The target is Glutathione S-transferase 3, mitochondrial, from Macrostomum lignano.

Target sequence: MHLMNAIKTVNPHLQQGLPRHYGWVVLAGSGGFFVNYYLAGRVMQARKKFGVEYPDMYSKDSKEFNCVQRSHQNYLESMPFFYFMLVFGGLQAPRCSAACAAIYLAGRVVYAQGYSTGDPKKRMRGAFGYIGLFTLLLNTVILGGRMIKAAYDN

Starting binder: SDDEDFLKLQIIIPNKMVIMFIKKVKDYAKDDDDDDDDDDDDDEVEKQVKIMIKFNALLNALMIEDFLDDYNDDDDIYYYLL

Here is the predicted structure of the unmutated complex.
């Protein structure tokens, strides 16, 4: 109850300037924190299992460790593009973009799980997540085009 | 006519582009791995394509709902004007 009241007191002017359902975009974006926490934890477990100590990023001896590390680093490399397109694509289509985020993040988890089997081809299991990322891109481009057109309309 | 252009731009064309993207993903995965003896790769690509098609149906439905909210909800327009 007290937490819900605090959420309701979030600046009303943000609500006035955003699409009605934009709260789903904000919530879905928070999922990226939990995915990072999960992936970082898998790296920590792999360090113990394969004897890879800090500060080494990769191991000369364990391809399995390197697969786990690559899955986390690949996720981090993509985060700026994902969040840029989620924030702006969400303005175009908030519920669709929130679902895109969920699909993409789920795909990143499955990608990491597949990569960690020791067979790098198993990362293909998460390829479905890219439909979310591509749809986010389309929503973002459509919004940008509409904003540009609106600047020249009267 | 403006409604038709708006619908085409925001729903129909994006859906067609997603379908082409799914085809490109399938072709790309086939092209680099076809010389491999492993039939499991082809089965996995087909699974991913089927999942993508199902998610596209969901995403397209949500895109239509978002479009209708923006187009039909005068309360949101009134809210922005105050």
């Amino acid at each position: 109850m007290h937490l819900m009241n605090a959420i309701k007191t979030v600046n009303p002017h943000l609500q006035q300037g955003l699409p009605r359902h934009y709260g789903w975009v904000v919530l879905a974006g928070s999922g990226g924190f939990f995915v990072n926490y999960y992936l970082a934890g898998r790296v920590m477990q792999a360090r113990k299992k394969f004897g890879v100590e800090y500060p080494d990023m990769y191991s000369k001896d364990s391809k399995e460790f390197n697969c786990v590390q690559r899955s986390h680093q690949n996720y981090l490399e993509s985060m700026p593009f994902f969040y840029f397109m989620l924030v702006f694509g969400g303005l175009q289509a908030p519920r669709c973009s929130a679902a895109c985020a969920a699909i993409y993040l789920a795909g990143r988890v499955v990608y990491a799980q597949g990569y960690s089997t020791g067979d790098p081809k198993k990362r293909m299991r998460g390829a479905f997540g890219y439909i979310g990322l591509f749809t986010l891109l389309l929503n973002t481009v459509i919004l940008g085009g509409r904003m540009i057109k609106a600047a020249y309309d009267n | 006519s403006d409604d038709e252009d708006f619908l085409k731009l925001q729903i129909i064309i994006p859906n067609k582009m997603v379908i082409m993207f799914i085809k490109k993903v399938k072709d790309y995965a086939k092209d680099d791995d076809d010389d491999d003896d492993d039939d499991d790769d082809d089965d996995e690509v087909e699974k991913q394509v089927k999942i993508m098609i199902k998610f596209n149906a969901l995403l397209n439905a949500l895109m239509i709902e978002d479009f209708l909210d923006d187009y039909n909800d005068d309360d949101d327009i009134y809210y922005y004007l105050l």

All structures and effects on binding described here are computational predictions, and none has been measured.

## Round 1: positions 9 and 10

The starting binder is the first template, and its first helix takes two edits: L to W at position 9 and Q to E at position 10. L9 only grazes target I142, while Q10 lies against target R146 and hydrogen bonds to it and to target Q92.

The variant ranks worse and is dropped. Neither W9 nor E10 keeps a steady hold on the target. Glutamate might seem a natural partner for arginine, but no salt bridge forms, and it cannot donate hydrogen bonds as the glutamine amide can. That may matter, though the tryptophan could also contribute.

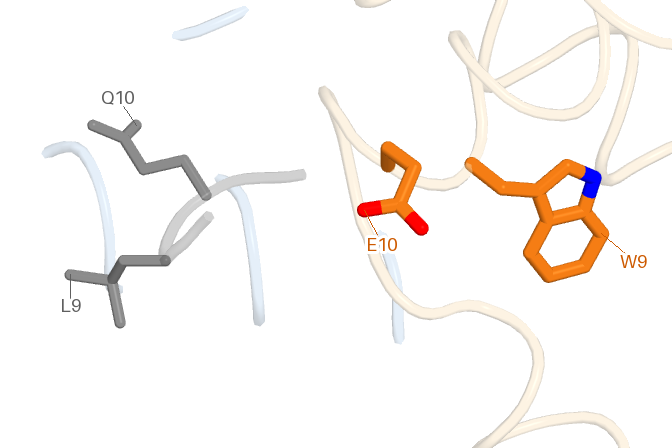
Q10E and L9W, with the old binder laid onto the new pose: old side chains are gray and new ones orange, and target residues, blue in close-ups, are too distant to be drawn here. Throughout, dashed lines are the polar contacts of just the one model drawn; the description keeps to bonds found in a majority of the models.

## Round 2: positions 59 and 62

In the second helix, the edits are L to F at position 59 and L to Y at position 62. L59 nestles among target C96, A99, C100, I103 and T135, and L62 rests on target R95 and C96.

The pair is expected to reduce affinity sharply, so the template stands. The variant cannot be placed reliably on the target. One or both rings are probably too bulky for a surface that fits leucine closely.

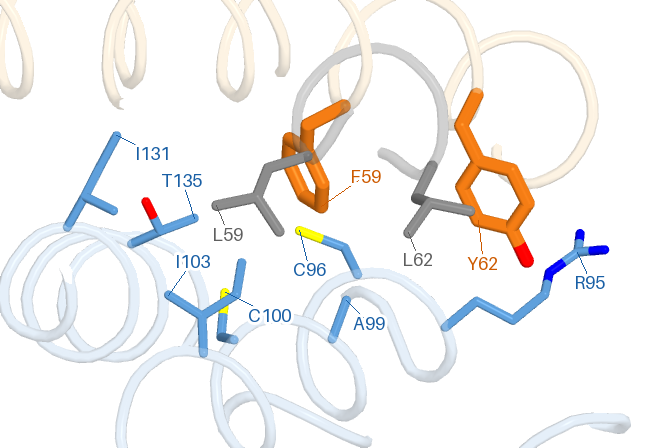
L59F and L62Y, laid onto the earlier pose, near target R95, C96, A99, C100, I103 and T135.

## Round 3: positions 21 and 70

This round changes F to E at position 21 and D to S at position 70. F21, in the first helix, covers target Y130 and F134. D70, in the second, forms a salt bridge with target R146.

These edits are expected to hurt and are not kept. E21 only brushes target Y130, I131 and F134, and S70 loses the bridge. Binder Q48 also leaves target A127 and F128, although binder D2 gains a bridge to target K149. A charge beside a nonpolar patch and a missing ion pair are both plausible costs.

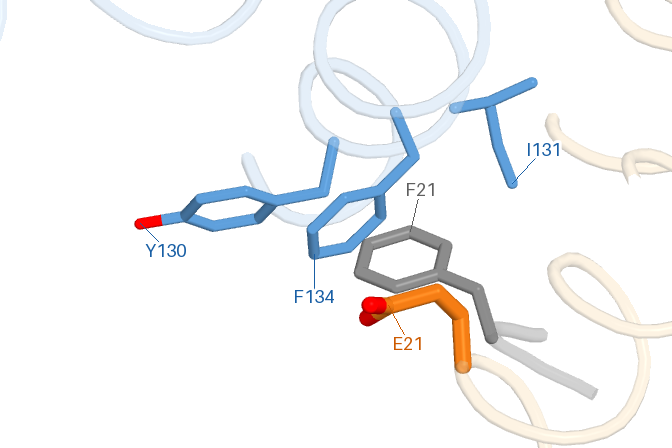
F21E, with the old binder laid onto the new pose, beside target Y130, I131 and F134.

## Round 4: positions 56 and 69

The second helix receives N to S at position 56 and D to N at position 69. N56 has marginal contact with target I131. D69 hydrogen bonds to target H21 and forms a salt bridge with target R95.

The ranking is about the same, and the template stays. S56 has no lasting contact, N69 only skims its former partners, and binder D70 loses its bridge to target R146. However, binder E65 now pairs with target R95, so a neighboring acid may be covering for the lost charge.

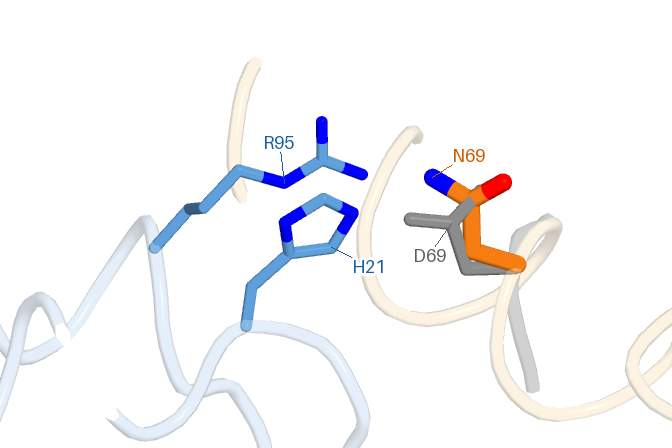
D69N beside target H21 and R95.

## Round 5: positions 9 and 55

Here the edits are L to V at position 9 and F to H at position 55. L9 sits at the fringe of target I142, while F55, in the second helix, presses against target I103 and F128.

The result ranks far worse and is discarded. No dependable binding arrangement emerges. Histidine keeps a ring but brings polar nitrogens to a greasy surface, making it the likelier cause, though valine may also weaken the first helix.

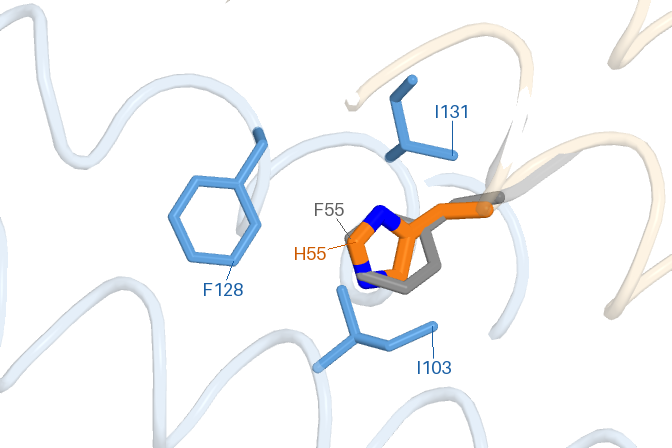
F55H beside target I103, F128 and I131.

## Round 6: positions 62 and 76

The next pair is L to N at position 62 and D to E at position 76. L62 lies across target R95 and C96, and D76 is in a loop with no regular target contact.

A large loss of affinity is expected, and the template is retained. The variant's position on the target is uncertain. Since the loop edit is conservative, suspicion falls on asparagine, which gives up leucine's nonpolar surface and is less suited to a helix.

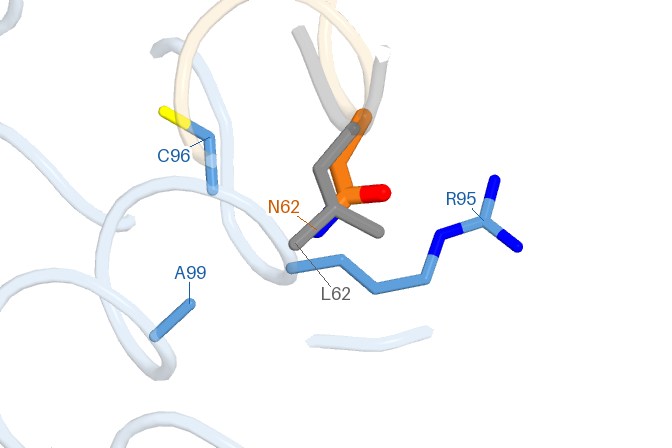
L62N, laid onto the earlier pose, near target R95, C96 and A99.

## Round 7: positions 2 and 6

Near the start of the first helix come D to E at position 2 and F to Y at position 6. D2 has no consistent target partner, and F6 just reaches target R146.

This variant ranks better and becomes the template. Neither E2 nor Y6 touches the target steadily, so the contacts do not explain the gain. Glutamate favors helices more than aspartate does, and tyrosine tolerates solvent better than phenylalanine, so the benefit may lie within the binder itself.

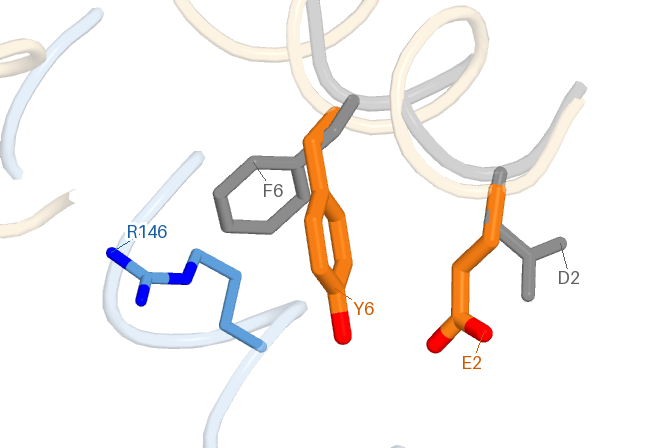
F6Y and D2E, shown with target R146.

## Round 8: positions 7 and 18

The first helix now takes L to Y at position 7 and V to T at position 18. L7 makes no sustained target contact, while V18 sits against target I131 and F134.

Together the edits are expected to enhance affinity, and both join E2 and Y6 in the template. Y7 stays clear of the target, T18 keeps valine's partners, and binder F21 extends its contact to target I131. Threonine has nearly valine's shape, which probably preserves the fit, but neither edit can be credited alone.

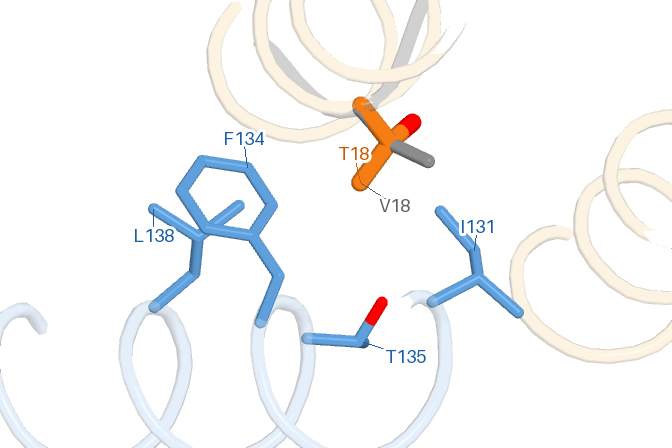
V18T among target I131, F134, T135 and L138.

## Round 9: positions 21 and 48

The edits are F to M at position 21 and Q to M at position 48. F21 spans target Y130, I131 and F134. Q48, in the second helix, fits against target M124, R125, A127 and F128 and hydrogen bonds to the backbone of the last three.

The combination is expected to hurt badly and is set aside. M21 loses target F134, and M48 retains only target R125. The binder shifts, pulling its Q10 off target R146 and its P14 off target I142. Losing the ring and the amide together may leave both helices less firmly located.

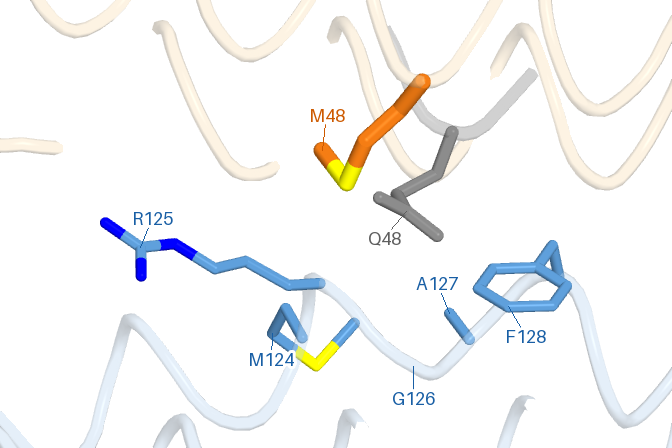
Q48M beside target residues M124 to F128.

## Round 10: positions 48 and 65

Q to M at position 48 is now paired with E to L at position 65. Q48 bonds to the target backbone at R125, A127 and F128, and E65 has a backbone hydrogen bond with target R95.

The variant ranks far below the template, which stays. M48 touches only target M124 and R125, while L65 leans on target R95 without the hydrogen bond. The binder again moves, breaking the same contacts of its Q10 and P14. Giving up polar links at two separate sites may let it slide.

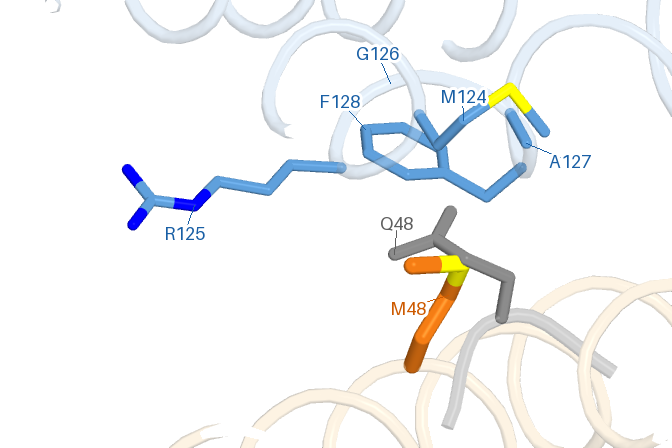
Q48M with target M124, R125, G126, A127 and F128.

## Round 11: positions 9 and 48

This round combines L to W at position 9 with Q to Y at position 48. L9 lightly touches target I142, and Q48 tucks against target M124, R125, A127 and F128.

Affinity is expected to fall steeply, so neither edit is kept. W9 finds no steady partner. Y48 contacts and hydrogen bonds to target R125 but loses the rest, and in the shifted complex binder Q10 loses its bonds to target Q92 and R146. The ring may be too large for glutamine's niche, although W9 was also part of a worse variant in round 1.

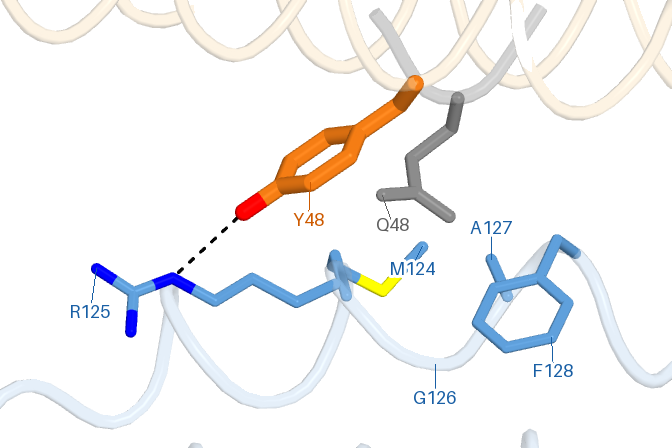
Q48Y beside target residues M124 to F128.

## Round 12: positions 52 and 59

The second helix takes M to W at position 52 and L to I at position 59. M52 contacts target A127, F128 and I131, and L59 fills the space by target C96, A99, C100, I103 and T135.

This design ranks much worse, leaving the template unchanged. W52 keeps methionine's partners, but I59 loses target C96, A99 and T135 and picks up I131 as the binder moves. Both new residues are nonpolar, so shape is the likely problem, whether tryptophan's bulk or isoleucine's branching close to the backbone.

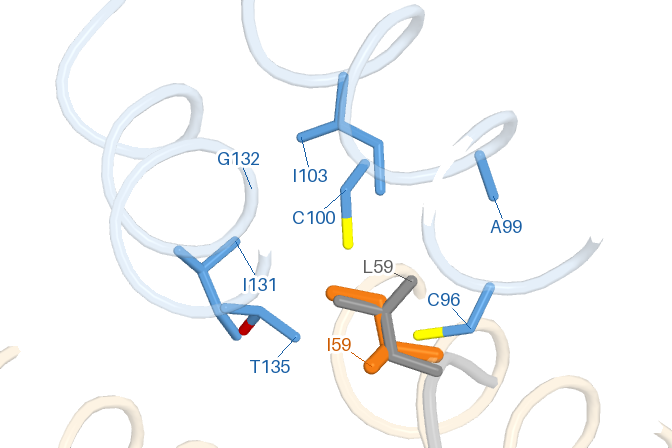
L59I among target C96, A99, C100, I103, I131 and T135.

## Round 13: positions 32 and 48

D to N at position 32 accompanies Q to M at position 48. D32, in the first helix, has no stable target contact, while Q48 holds the target backbone at R125, A127 and F128.

Little change in affinity is expected, and the template remains. M48 lacks the hydrogen bonds but this time stays against target A127 and F128. Binder E44 gains a salt bridge to target R125, while binder Q10 loses its hydrogen bond to target R146. Methionine is thus tolerable in some settings, so its partner edits may account for much of the loss in rounds 9 and 10.

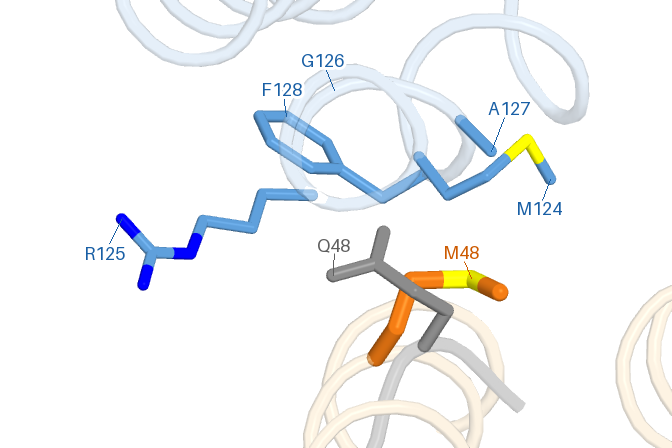
Q48M alongside target M124, R125, G126, A127 and F128.

## Round 14: positions 28 and 55

The edits are Y to W at position 28 and F to I at position 55. Y28, in the first helix, has no persistent target partner, and F55 meets target I103 and F128.

The variant ranks about level with the template and is not adopted. W28 remains off the target, while I55 keeps both partners and adds target I131. Taken with round 5, this suggests that nonpolar character matters more here than a ring.

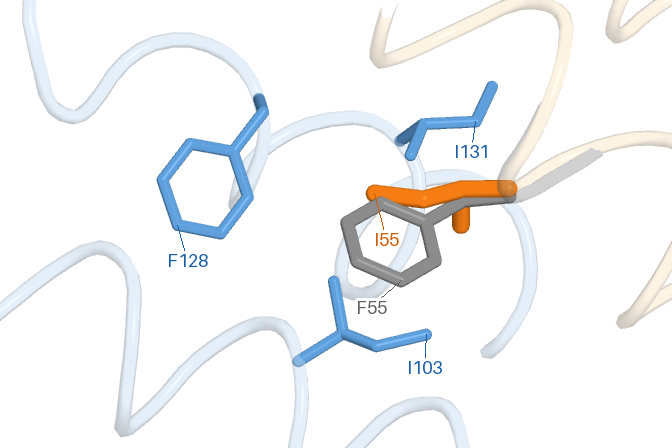
F55I beside target I103, F128 and I131.

## Round 15: positions 9 and 66

This round brings L to G at position 9 and D to P at position 66. L9 is only in glancing contact with target I142. D66, in the second helix, sits against target A93, P94 and R95, hydrogen bonds to the backbone of target R95 and C96, and forms a salt bridge with that arginine.

The edits are expected to hurt severely and are dropped. No trustworthy complex is predicted. Proline cannot make any of aspartate's polar links, and both proline and glycine tend to destabilize helices, so the fold may suffer along with the interface.

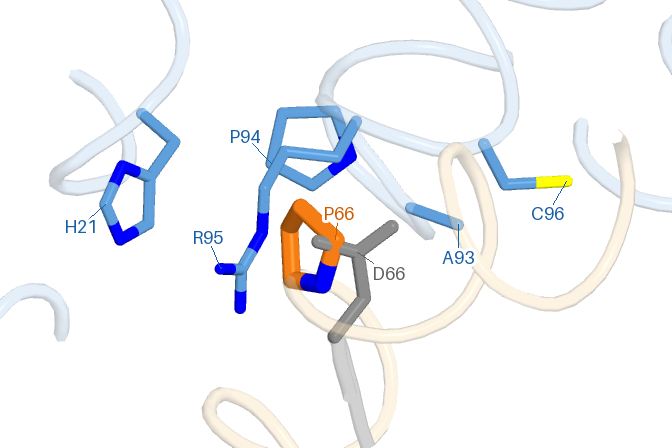
D66P, laid onto the earlier pose, near target H21, A93, P94, R95 and C96.

## Round 16: positions 21 and 44

The edits are F to Y at position 21 and E to Y at position 44. F21 lies on target Y130, I131 and F134, and E44, in the second helix, runs along target M124 and R125.

The pair ranks far worse and is not carried forward. Y21 loses target I131, and Y44 loses target M124. The binder shifts, and its Q10 and P14 leave target R146 and I142. The added hydroxyl may fit the nonpolar patch poorly, or the ring at position 44 may displace its helix.

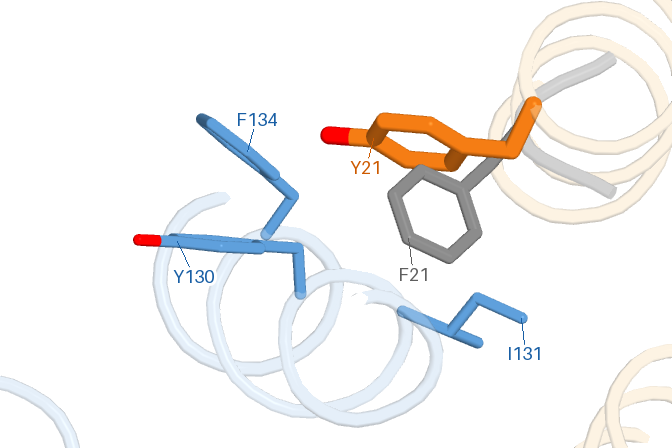
F21Y, with the old binder laid onto the new pose, beside target Y130, I131 and F134.

## The resulting design

The best design is the template from round 8, carrying D2E, F6Y, L7Y and V18T. It ranks far better than the start, and its interface is predicted with confidence.

Final binder: SEDEDYYKLQIIIPNKMTIMFIKKVKDYAKDDDDDDDDDDDDDEVEKQVKIMIKFNALLNALMIEDFLDDYNDDDDIYYYLL

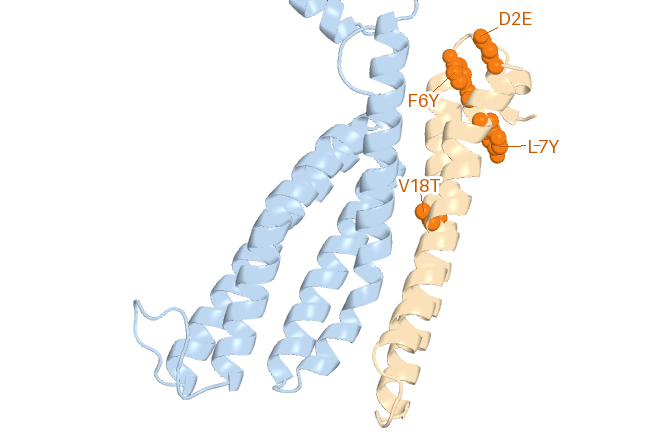
The whole final complex, with the target pale blue, the binder pale orange and the side chains that differ from the start as orange spheres.

The predictions favor two binder helices covering a nonpolar target surface, with polar links at its edges. In the first helix, that means F21 against target Y130, I131 and F134, a compact T or V at position 18, and P14 and M17 against target I142 and L138. In the second, it means M52 and a nonpolar F or I at position 55 near target F128, with leucines at 59 and 62 around target C96.

At the edges, the favored binder residues are Q10 for target Q92 and R146, D66 for target R95 and the nearby backbone, and Q48 for the target backbone at R125, A127 and F128. Methionine at 48 and asparagine at 69 are each tolerated in one pairing.

Since every edit comes with a partner, individual effects remain inferences. With that caution, the predictions argue against replacing F21, putting polar residues at 55 or 62, adding bulky rings at 44, 48, 52, 59 or 62, and placing glycine or proline at 9 and 66. They favor keeping the central contacts while making modest changes along the first helix, mostly at positions with little target contact.